Side-chain substitutions in an antibody Fv modelled against a NIPSNAP domain-containing protein

The starting design is an antibody Fv that sits across a largely helical face of its target, a NIPSNAP domain-containing protein from Sphingomonadales. All structures and binding outcomes here are computational estimates, and none has been measured.

Target: MIFLKAEIAINPGHLEAMLELLETRIFPIMETKGRWRLVGCFVQRTGRLNTIVDLWEMDDYADFAATYAAFREQPDYPEIRVLLDTYVETETLTFMEARGGLIARRENDLWT

Starting design: VH: QVQLVQSGAEVKKPGASVKVSCKGSGYDFTDHFMHWVRQAPGQRLEWIGEINPRWGRTKYNQKFKGRVTLTVDISASTAYMELSSLRSEDTAVYYCARDLFINSNSALDIWGQGTLVTVSS VL: DVVMTQSPLSLPVTPGEPASISCRSSQSLSLGSSFTFLNWYLQKPGQSPQLLIYGASKRASGVPDRFSGSGSGTDFTLKISRVEAEDVGVYYCMQHRHRPATFGQGTKVEIK

Folding the sequences together gives this model.
């Protein structure tokens, strides 16, 4: 099991629109057509402002490649791409491994 | 082909709970969100909530907060809606509906046949 | 909650003639230039609702081409170019941009 942190710096005036695009299109695609599980979506309140951080759980690096392929194959991917090109300034992807026993999330367990 | 089949009608007293089931067939159950919608006699449709069957992630209409619970049993391809603390105004037909999920429009393309829940003393 | 307002609420029609139904939302249903979160459903007497139009203008699978949708922002229209006897029932618009998703009051289409 591995984790992906996506740090997404957003162009001025587009933060709320980007959050809506994530919630309505991107997150559902990743979780239904791909195999990623959204752990959380965060807006930075210090550090680099106007920045979204998404944390994803996946089984392995094959899940990353498969999910990304599924995303690009969606019929509405061209329209999503147009909006991403408008909203996103930069994106940084960082793969991480959980330290056993410090954070455990089983299938069907939820954050409360 | 693609079907959603719901459990049968229920008659309940005020204060009781009801659990309605919705079995999907003919498609990959975890590839589509499941929604619940109700219609009281002569009233408009009212959205209750949604669940992502793959992860159990839910969102609820705040009108029902604290009274409704959506769950799934993936191995049985079945979604459940439980509504507690029933009142007479909860008398309605309850529908499950599959999300088409192809163009970001949460379009409900397949609906169950509906389950009448009657709440009376 | 976003209020969806349909007009007319009752629409008697003669078979073979066109029909038009208006739906207005209290808030914009468009995300950028790409997505519109407005759907149309038909509930025939004694049946579950069925999807006609999604994304304001896209016909669902199996829906005849006599049905068309248009509009953006807050104002939307469903048109039936030539009403048939099987088209009777209550038509609902639905938005799902803003939670909770909300439906219009319905427009009862019936043969006069």
């Amino acid at each position: 099991m591995i984790f992906l942190k996506a740090e997404i710096a957003i162009n001025p005036g587009h933060l709320e629109a980007m959050l809506e695009l994530l919630e309505t299109r991107i997150f559902p695609i990743m979780e239904t057509k791909g195999r990623w599980r959204l752990v959380g979506c965060f807006v930075q309140r210090t550090g680099r402002l106007n920045t979204i951080v998404d944390l994803w759980e996946m089984d392995d690096y094959a899940d990353f490649a498969a999910t990304y392929a599924a995303f690009r194959e969606q019929p509405d991917y061209p329209e999503i791409r147009v909006l991403l090109d408008t909203y996103v300034e930069t994106e940084t992807l960082t793969f991480m491994e959980a330290r056993g026993g410090l954070i455990a999330r089983r299938e069907n367990d939820l954050w409360t | 082909q693609v079907q959603l089949v719901q459990s049968g009608a229920e008659v309940k007293k005020p204060g009781a709970s009801v659990k309605v089931s919705c079995k999907g067939s003919g498609y990959d159950f975890t590839d589509h969100f499941m929604h619940w919608v109700r219609q009281a006699p002569g009233q408009r449709l009212e959205w209750i909530g949604e669940i992502n069957p793959r992860w159990g992630r839910t969102k609820y209409n705040q009108k029902f907060k604290g009274r409704v619970t959506l769950t799934v049993d993936i191995s049985a391809s079945t979604a459940y809606m439980e509504l507690s603390s029933l009142r007479s105004e909860d008398t309605a037909v309850y529908y499950c509906a599959r999300d088409l999920f192809i163009n970001s429009n949460s379009a409900l393309d397949i609906w169950g046949q509906g389950t009448l829940v009657t709440v009376s003393s | 909650d976003v209020v969806m307002t349909q007009s007319p609420l009752s629409l008697p029609v003669t078979p073979g003639e066109p029909a038009s139904i208006s739906c207005r939302s209290s808030q914009s249903l468009s995300l950028g230039s790409s997505f519109t979160f407005l759907n149309w459903y038909l509930q025939k007497p004694g049946q579950s609702p069925q999807l006609l139009i999604y994304g304001a203008s896209k016909r669902a699978s199996g829906v005849p081409d006599r049905f068309s949708g248009s509009g953006s922002g807050t104002d939307f229209t469903l048109k039936i170019s030539r009403v048939e006897a099987e088209d009777v029932g209550v038509y609902y618009c639905m938005q799902h941009r803003h939670r909770p998703a909300t439906f219009g009051q319905g427009t009862k289409v019936e043969i006069k």

HC and LC mark the binder's heavy and light chains, each numbered sequentially. HC Trp55 and Arg57, in CDR-H2, lie along target Glu31 and Trp36 to Leu38, while CDR-H3 reaches target Arg25. CDR-L1 rests against the helices bearing target Leu21 and Leu83, and CDR-L3 offers arginines to target Glu20 and Glu23. Each design is built on the best so far, called the working design.

The first substitution, LC R99L, replaces an arginine that forms a salt bridge with target Glu23. It seems to hurt predicted binding severely and is dropped. No reliable pose emerges, but leucine cannot pair with a carboxylate, so the lost charge is a likely cause.

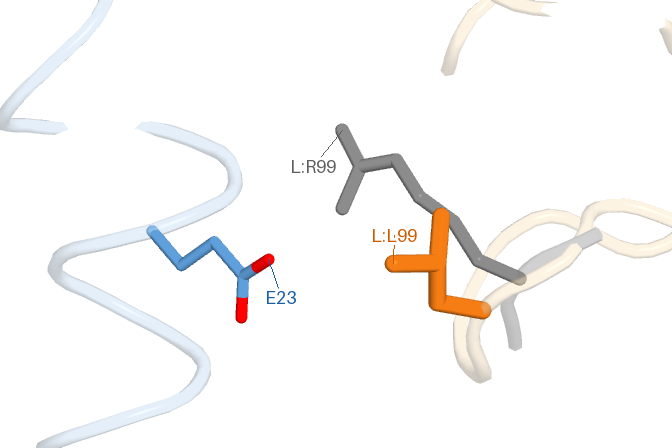
LC R99L beside target Glu23, with the old side chain in gray, the new one in orange and the target in blue. Only one of the repeated predictions is pictured each time, with dashes for its possible hydrogen bonds; the discussion ignores those that don't recur across predictions.

HC D31N+F101Y+S104P alters Asp31, which grazes target Thr32 and Lys33, Phe101, which grazes target Arg25, and Ser104, which lies against that arginine and hydrogen-bonds to it. The predicted verdict is a greatly impaired binder, and the working design stands. The pose is uncertain. Proline removes a hydroxyl and constrains the loop, but its share of the loss cannot be isolated.

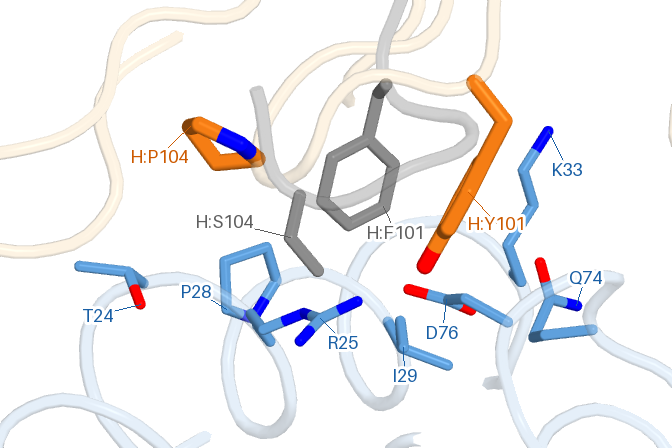
HC F101Y and S104P near target Arg25, Pro28, Ile29 and Asp76.

LC L31F+P100S enlarges a leucine touching target Ala17, Glu20 and Leu21, and replaces a proline with no consistent target contact. Following these substitutions, the modelled complex is far less stable, and the pair is discarded. Without a dependable pose, crowding by the ring cannot be distinguished from a loosening of CDR-L3.

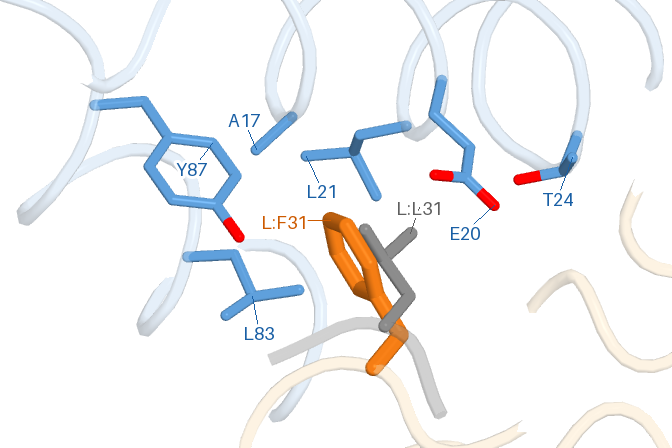
LC L31F laid onto the working design's pose, near target Ala17, Glu20, Leu21 and Leu83.

LC S34L replaces a serine resting against target Glu79 and Leu83. It appears to weaken predicted binding and is not kept. The variant cannot be placed with confidence, though a bulky nonpolar group may be a poor neighbour for the glutamate.

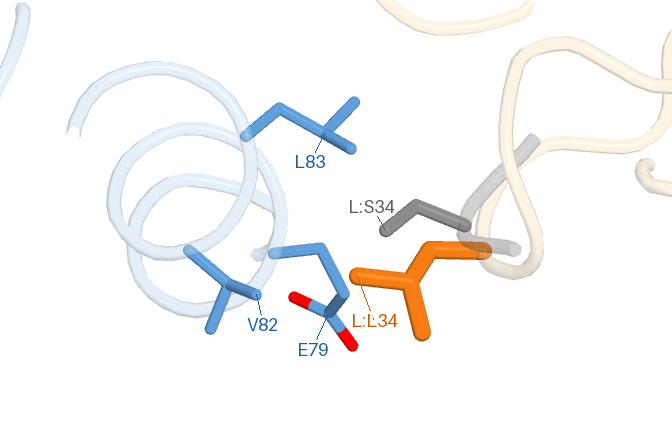
LC S34L with target Glu79, Val82 and Leu83.

In HC W55N+S104L, the outgoing tryptophan covers target Glu31, Trp36 and Arg37 and hydrogen-bonds to the Trp36 backbone, while the serine bonds to target Arg25. The computed verdict is a much poorer binder, which is set aside. No pose is well defined, and losing either the broad ring or the hydroxyl could be responsible.

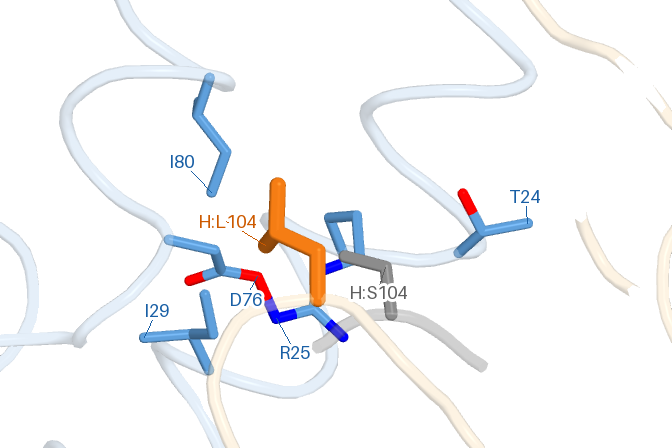
HC S104L laid onto the working design's pose, near target Arg25, Ile29 and Asp76.

HC W55L+F101M removes the same tryptophan, along with the phenylalanine that brushes target Arg25. The complex is then predicted to be far less stable, so neither substitution is retained. The pose is again unresolved. Two losses involving HC Trp55 suggest that its indole matters, although neither tests it alone.

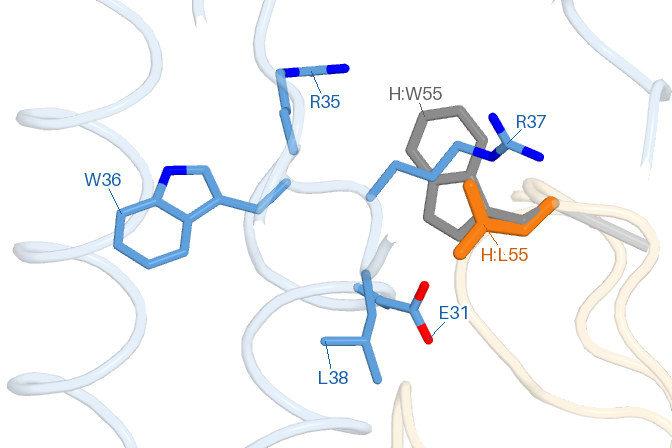
HC W55L laid onto the working design's pose, near target Glu31, Trp36 and Arg37.

LC F35H+H98N replaces a phenylalanine contacting target Arg25, Asp76, Glu79, Ile80 and Leu83, and a histidine with no lasting target contact. The pair seems to help predicted binding and gives a new working design.

LC His35 keeps only the Arg25 contact, LC Asn98 finds no steady partner, and the pose shifts. Hydrogen bonds appear between the HC Phe101 backbone and target Lys33, and between LC Ser34 and target Glu79. Meanwhile HC Phe33 leaves target Pro28, HC Arg54 loses its bond to the target Thr32 backbone, and LC Leu31 leaves target Ala17. A smaller, polar ring may suit this charged patch, though this comparison cannot credit either substitution separately.

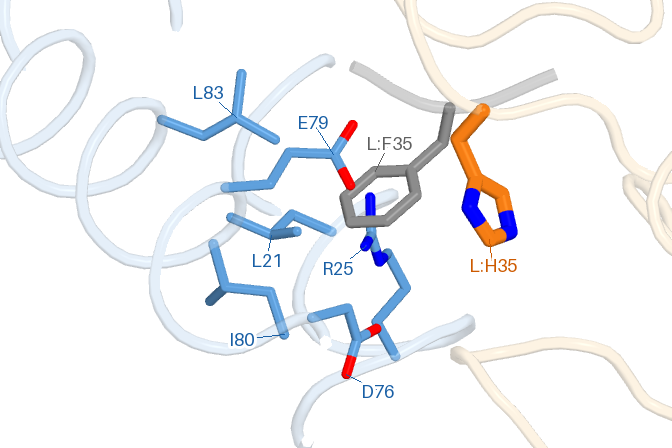
LC F35H among target Arg25, Asp76, Glu79, Ile80 and Leu83.

HC D31N+F101G changes an aspartate that skims target Thr32 and a phenylalanine that now rests on target Pro28 and Ile29, its backbone bonded to Lys33. The prediction is a severely impaired binder, and the working design is unchanged. No trustworthy pose is available. Glycine would give up the nonpolar contact and make CDR-H3 more flexible, although D31N may also contribute.

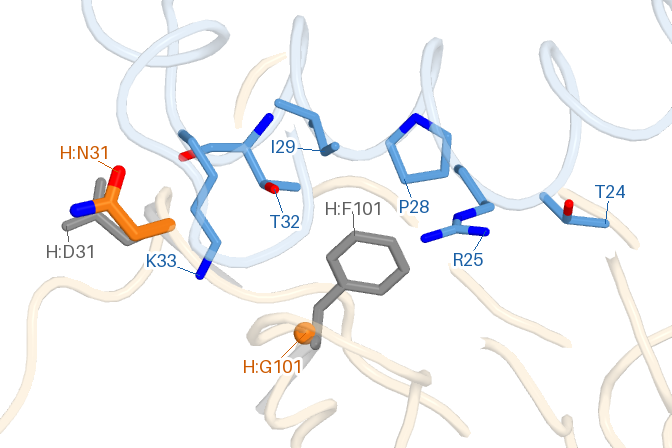
HC D31N+F101G laid onto the working design's pose, near target Pro28, Ile29, Thr32 and Lys33.

HC S104T adds a methyl group to a serine that now hydrogen-bonds to both Arg25 and Asp76 of the target. With this single substitution, the modelled complex is much less stable, so serine stays. The new contacts are uncertain, but since threonine keeps the hydroxyl, the site probably has little room for a branched side chain.

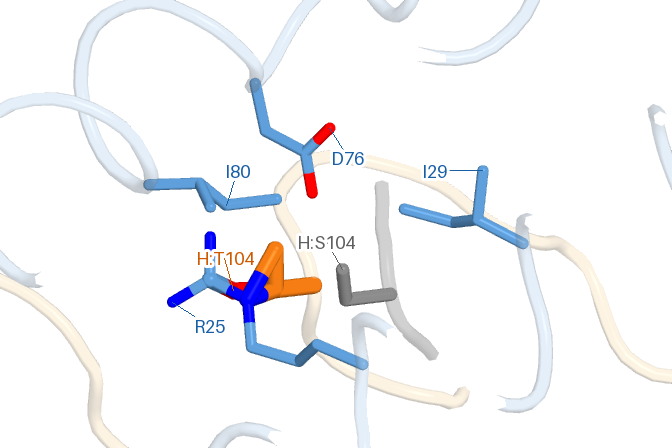
HC S104T with target Arg25, Ile29, Asp76 and Ile80.

LC F37Y adds a hydroxyl to a ring lying against target Thr24. It appears to strengthen predicted binding and joins the working design. The tyrosine preserves the contact and adds a hydrogen bond to Thr24, while HC Arg57 picks up a contact with target Asp109. The gain plausibly comes from supplying a polar partner without sacrificing the ring's fit.

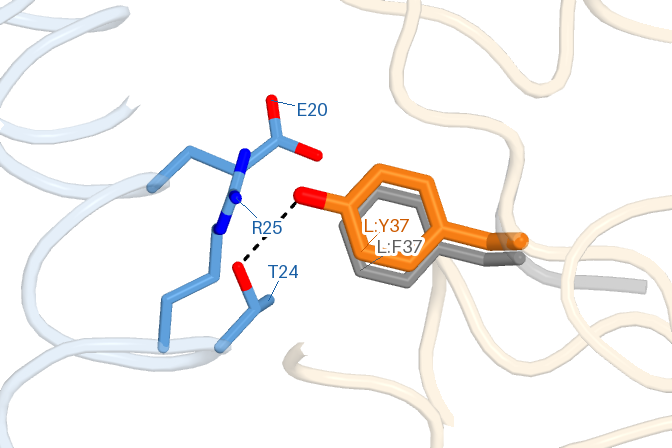
LC F37Y with target Glu20, Thr24 and Arg25.

The next design combines HC F33Y with LC L31F+A60F. Beforehand, HC Phe33 touches target Thr32, LC Leu31 touches target Glu20, and LC Ala60 has no regular target contact. The computed verdict is an improved binder, and all three substitutions are carried forward.

HC Tyr33 keeps Thr32 and hydrogen-bonds to target Glu31. LC Phe31 spreads over target Ala17, Glu20, Leu21 and Leu83, LC Phe60 makes no steady contact, and HC Arg57 lets go of target Asp109. Either the new bond or the wider nonpolar contact could explain the gain. Since L31F is accommodated here, the earlier loss with it may reflect P100S or the different surroundings in the starting design.

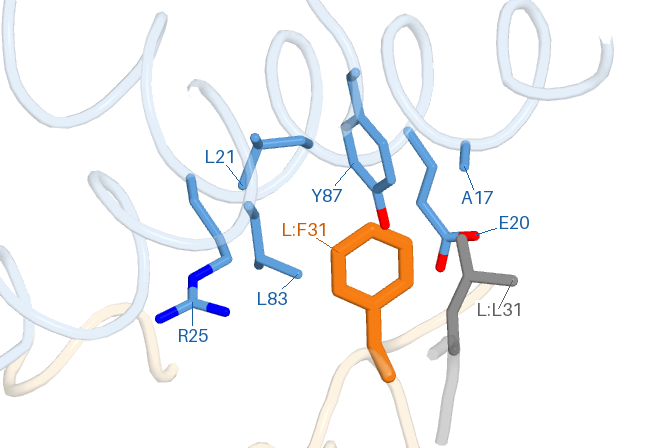
LC L31F among target Ala17, Glu20, Leu21, Leu83 and Tyr87.

HC N52H with LC H35K+R97H replaces, respectively, an asparagine hydrogen-bonded to target Glu31, a histidine against target Arg25, and an arginine salt-bridged to target Glu20. The resulting complex is predicted to be far less stable, and the design is dropped. It has no reliable pose. Lysine could repel Arg25, and either glutamate interaction could be disrupted, but these effects are not separable.

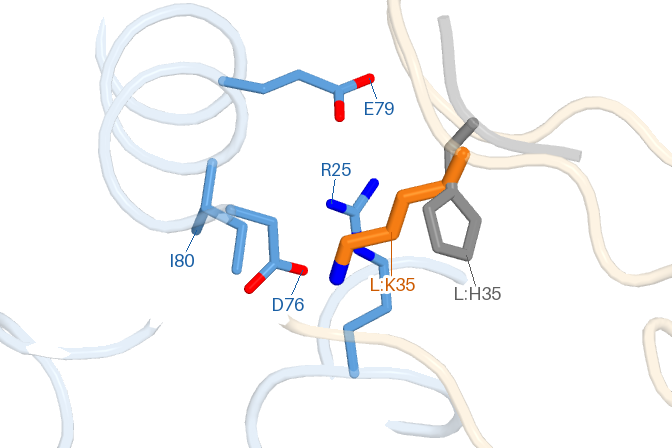
LC H35K laid onto the working design's pose, near target Arg25, Asp76 and Glu79.

HC R57S+F101W is combined with LC S34H. The arginine pairs with target Glu31 and bonds to the Leu38 backbone, despite the like charge of target Arg37 nearby. The phenylalanine covers target Pro28 and Ile29, and the serine bonds to target Glu79. The combination seems to hurt predicted binding badly and is not adopted.

The Fv takes a different pose, with HC Ser57 bonded to target Glu73, HC Trp101 against target Ile29 and Lys33, and LC His34 against target Glu23. Losing a salt bridge while enlarging two other side chains may make the previous arrangement untenable.

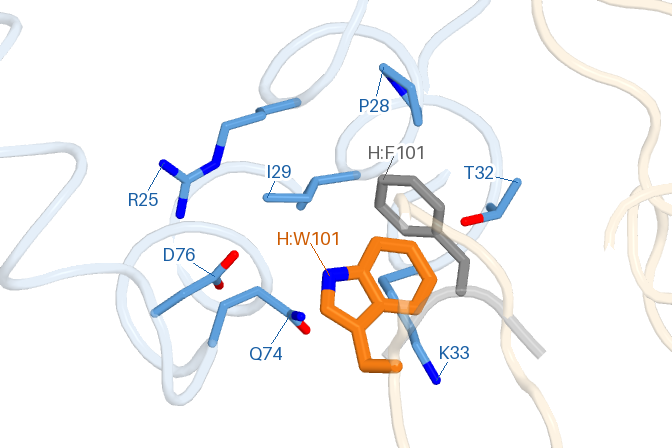
HC F101W with target Arg25, Pro28, Ile29 and Lys33.

LC H35F restores phenylalanine where histidine touches target Arg25. The predicted verdict is an impaired binder, so histidine remains. Phenylalanine still meets Arg25, but a hydrogen bond between the HC Leu100 backbone and target Lys33 disappears. Because LC Asn98 is unchanged, this reversal supports a benefit from His35 itself, although the local contacts do not explain it.

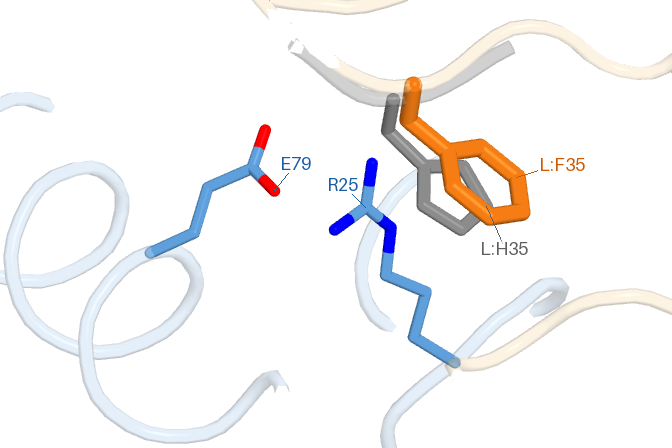
LC H35F with target Arg25 and Glu79.

The best design overall carries HC F33Y and LC L31F+F35H+F37Y+A60F+H98N. It is predicted to bind far better than the starting design, with a confidently modelled interface.

Final design: VH: QVQLVQSGAEVKKPGASVKVSCKGSGYDFTDHYMHWVRQAPGQRLEWIGEINPRWGRTKYNQKFKGRVTLTVDISASTAYMELSSLRSEDTAVYYCARDLFINSNSALDIWGQGTLVTVSS VL: DVVMTQSPLSLPVTPGEPASISCRSSQSLSFGSSHTYLNWYLQKPGQSPQLLIYGASKRFSGVPDRFSGSGSGTDFTLKISRVEAEDVGVYYCMQHRNRPATFGQGTKVEIK

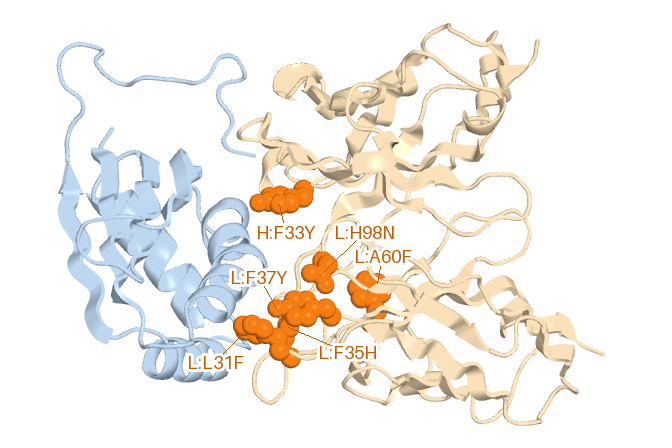
The whole final complex, with the target in pale blue, the binder in pale orange and side chains that differ from the start as orange spheres.

Against this target, the predictions favor aromatic side chains matched to the local polarity. These are histidine at LC 35 beside target Arg25 and tyrosine at LC 37 on target Thr24. Less certainly, since they arrive together with LC A60F, they include tyrosine at HC 33 facing target Glu31 and phenylalanine at LC 31 over target Leu21 and Leu83. The predictions also favor small serines at HC 104, by target Arg25 and Asp76, and at LC 34, by target Glu79.

Evidence from combined substitutions supports keeping the rings of HC Trp55 and Phe101, along with the partners of the target's glutamates: HC Asn52 and Arg57 for Glu31, and LC Arg97 for Glu20. Arginine is also preferred to leucine at LC 99 in the starting design, although it is HC Lys59 that pairs with target Glu23 in the final model. The changes the predictions disfavor are enlarging either serine, stripping away those heavy-chain rings, and removing positive charge opposite the glutamates.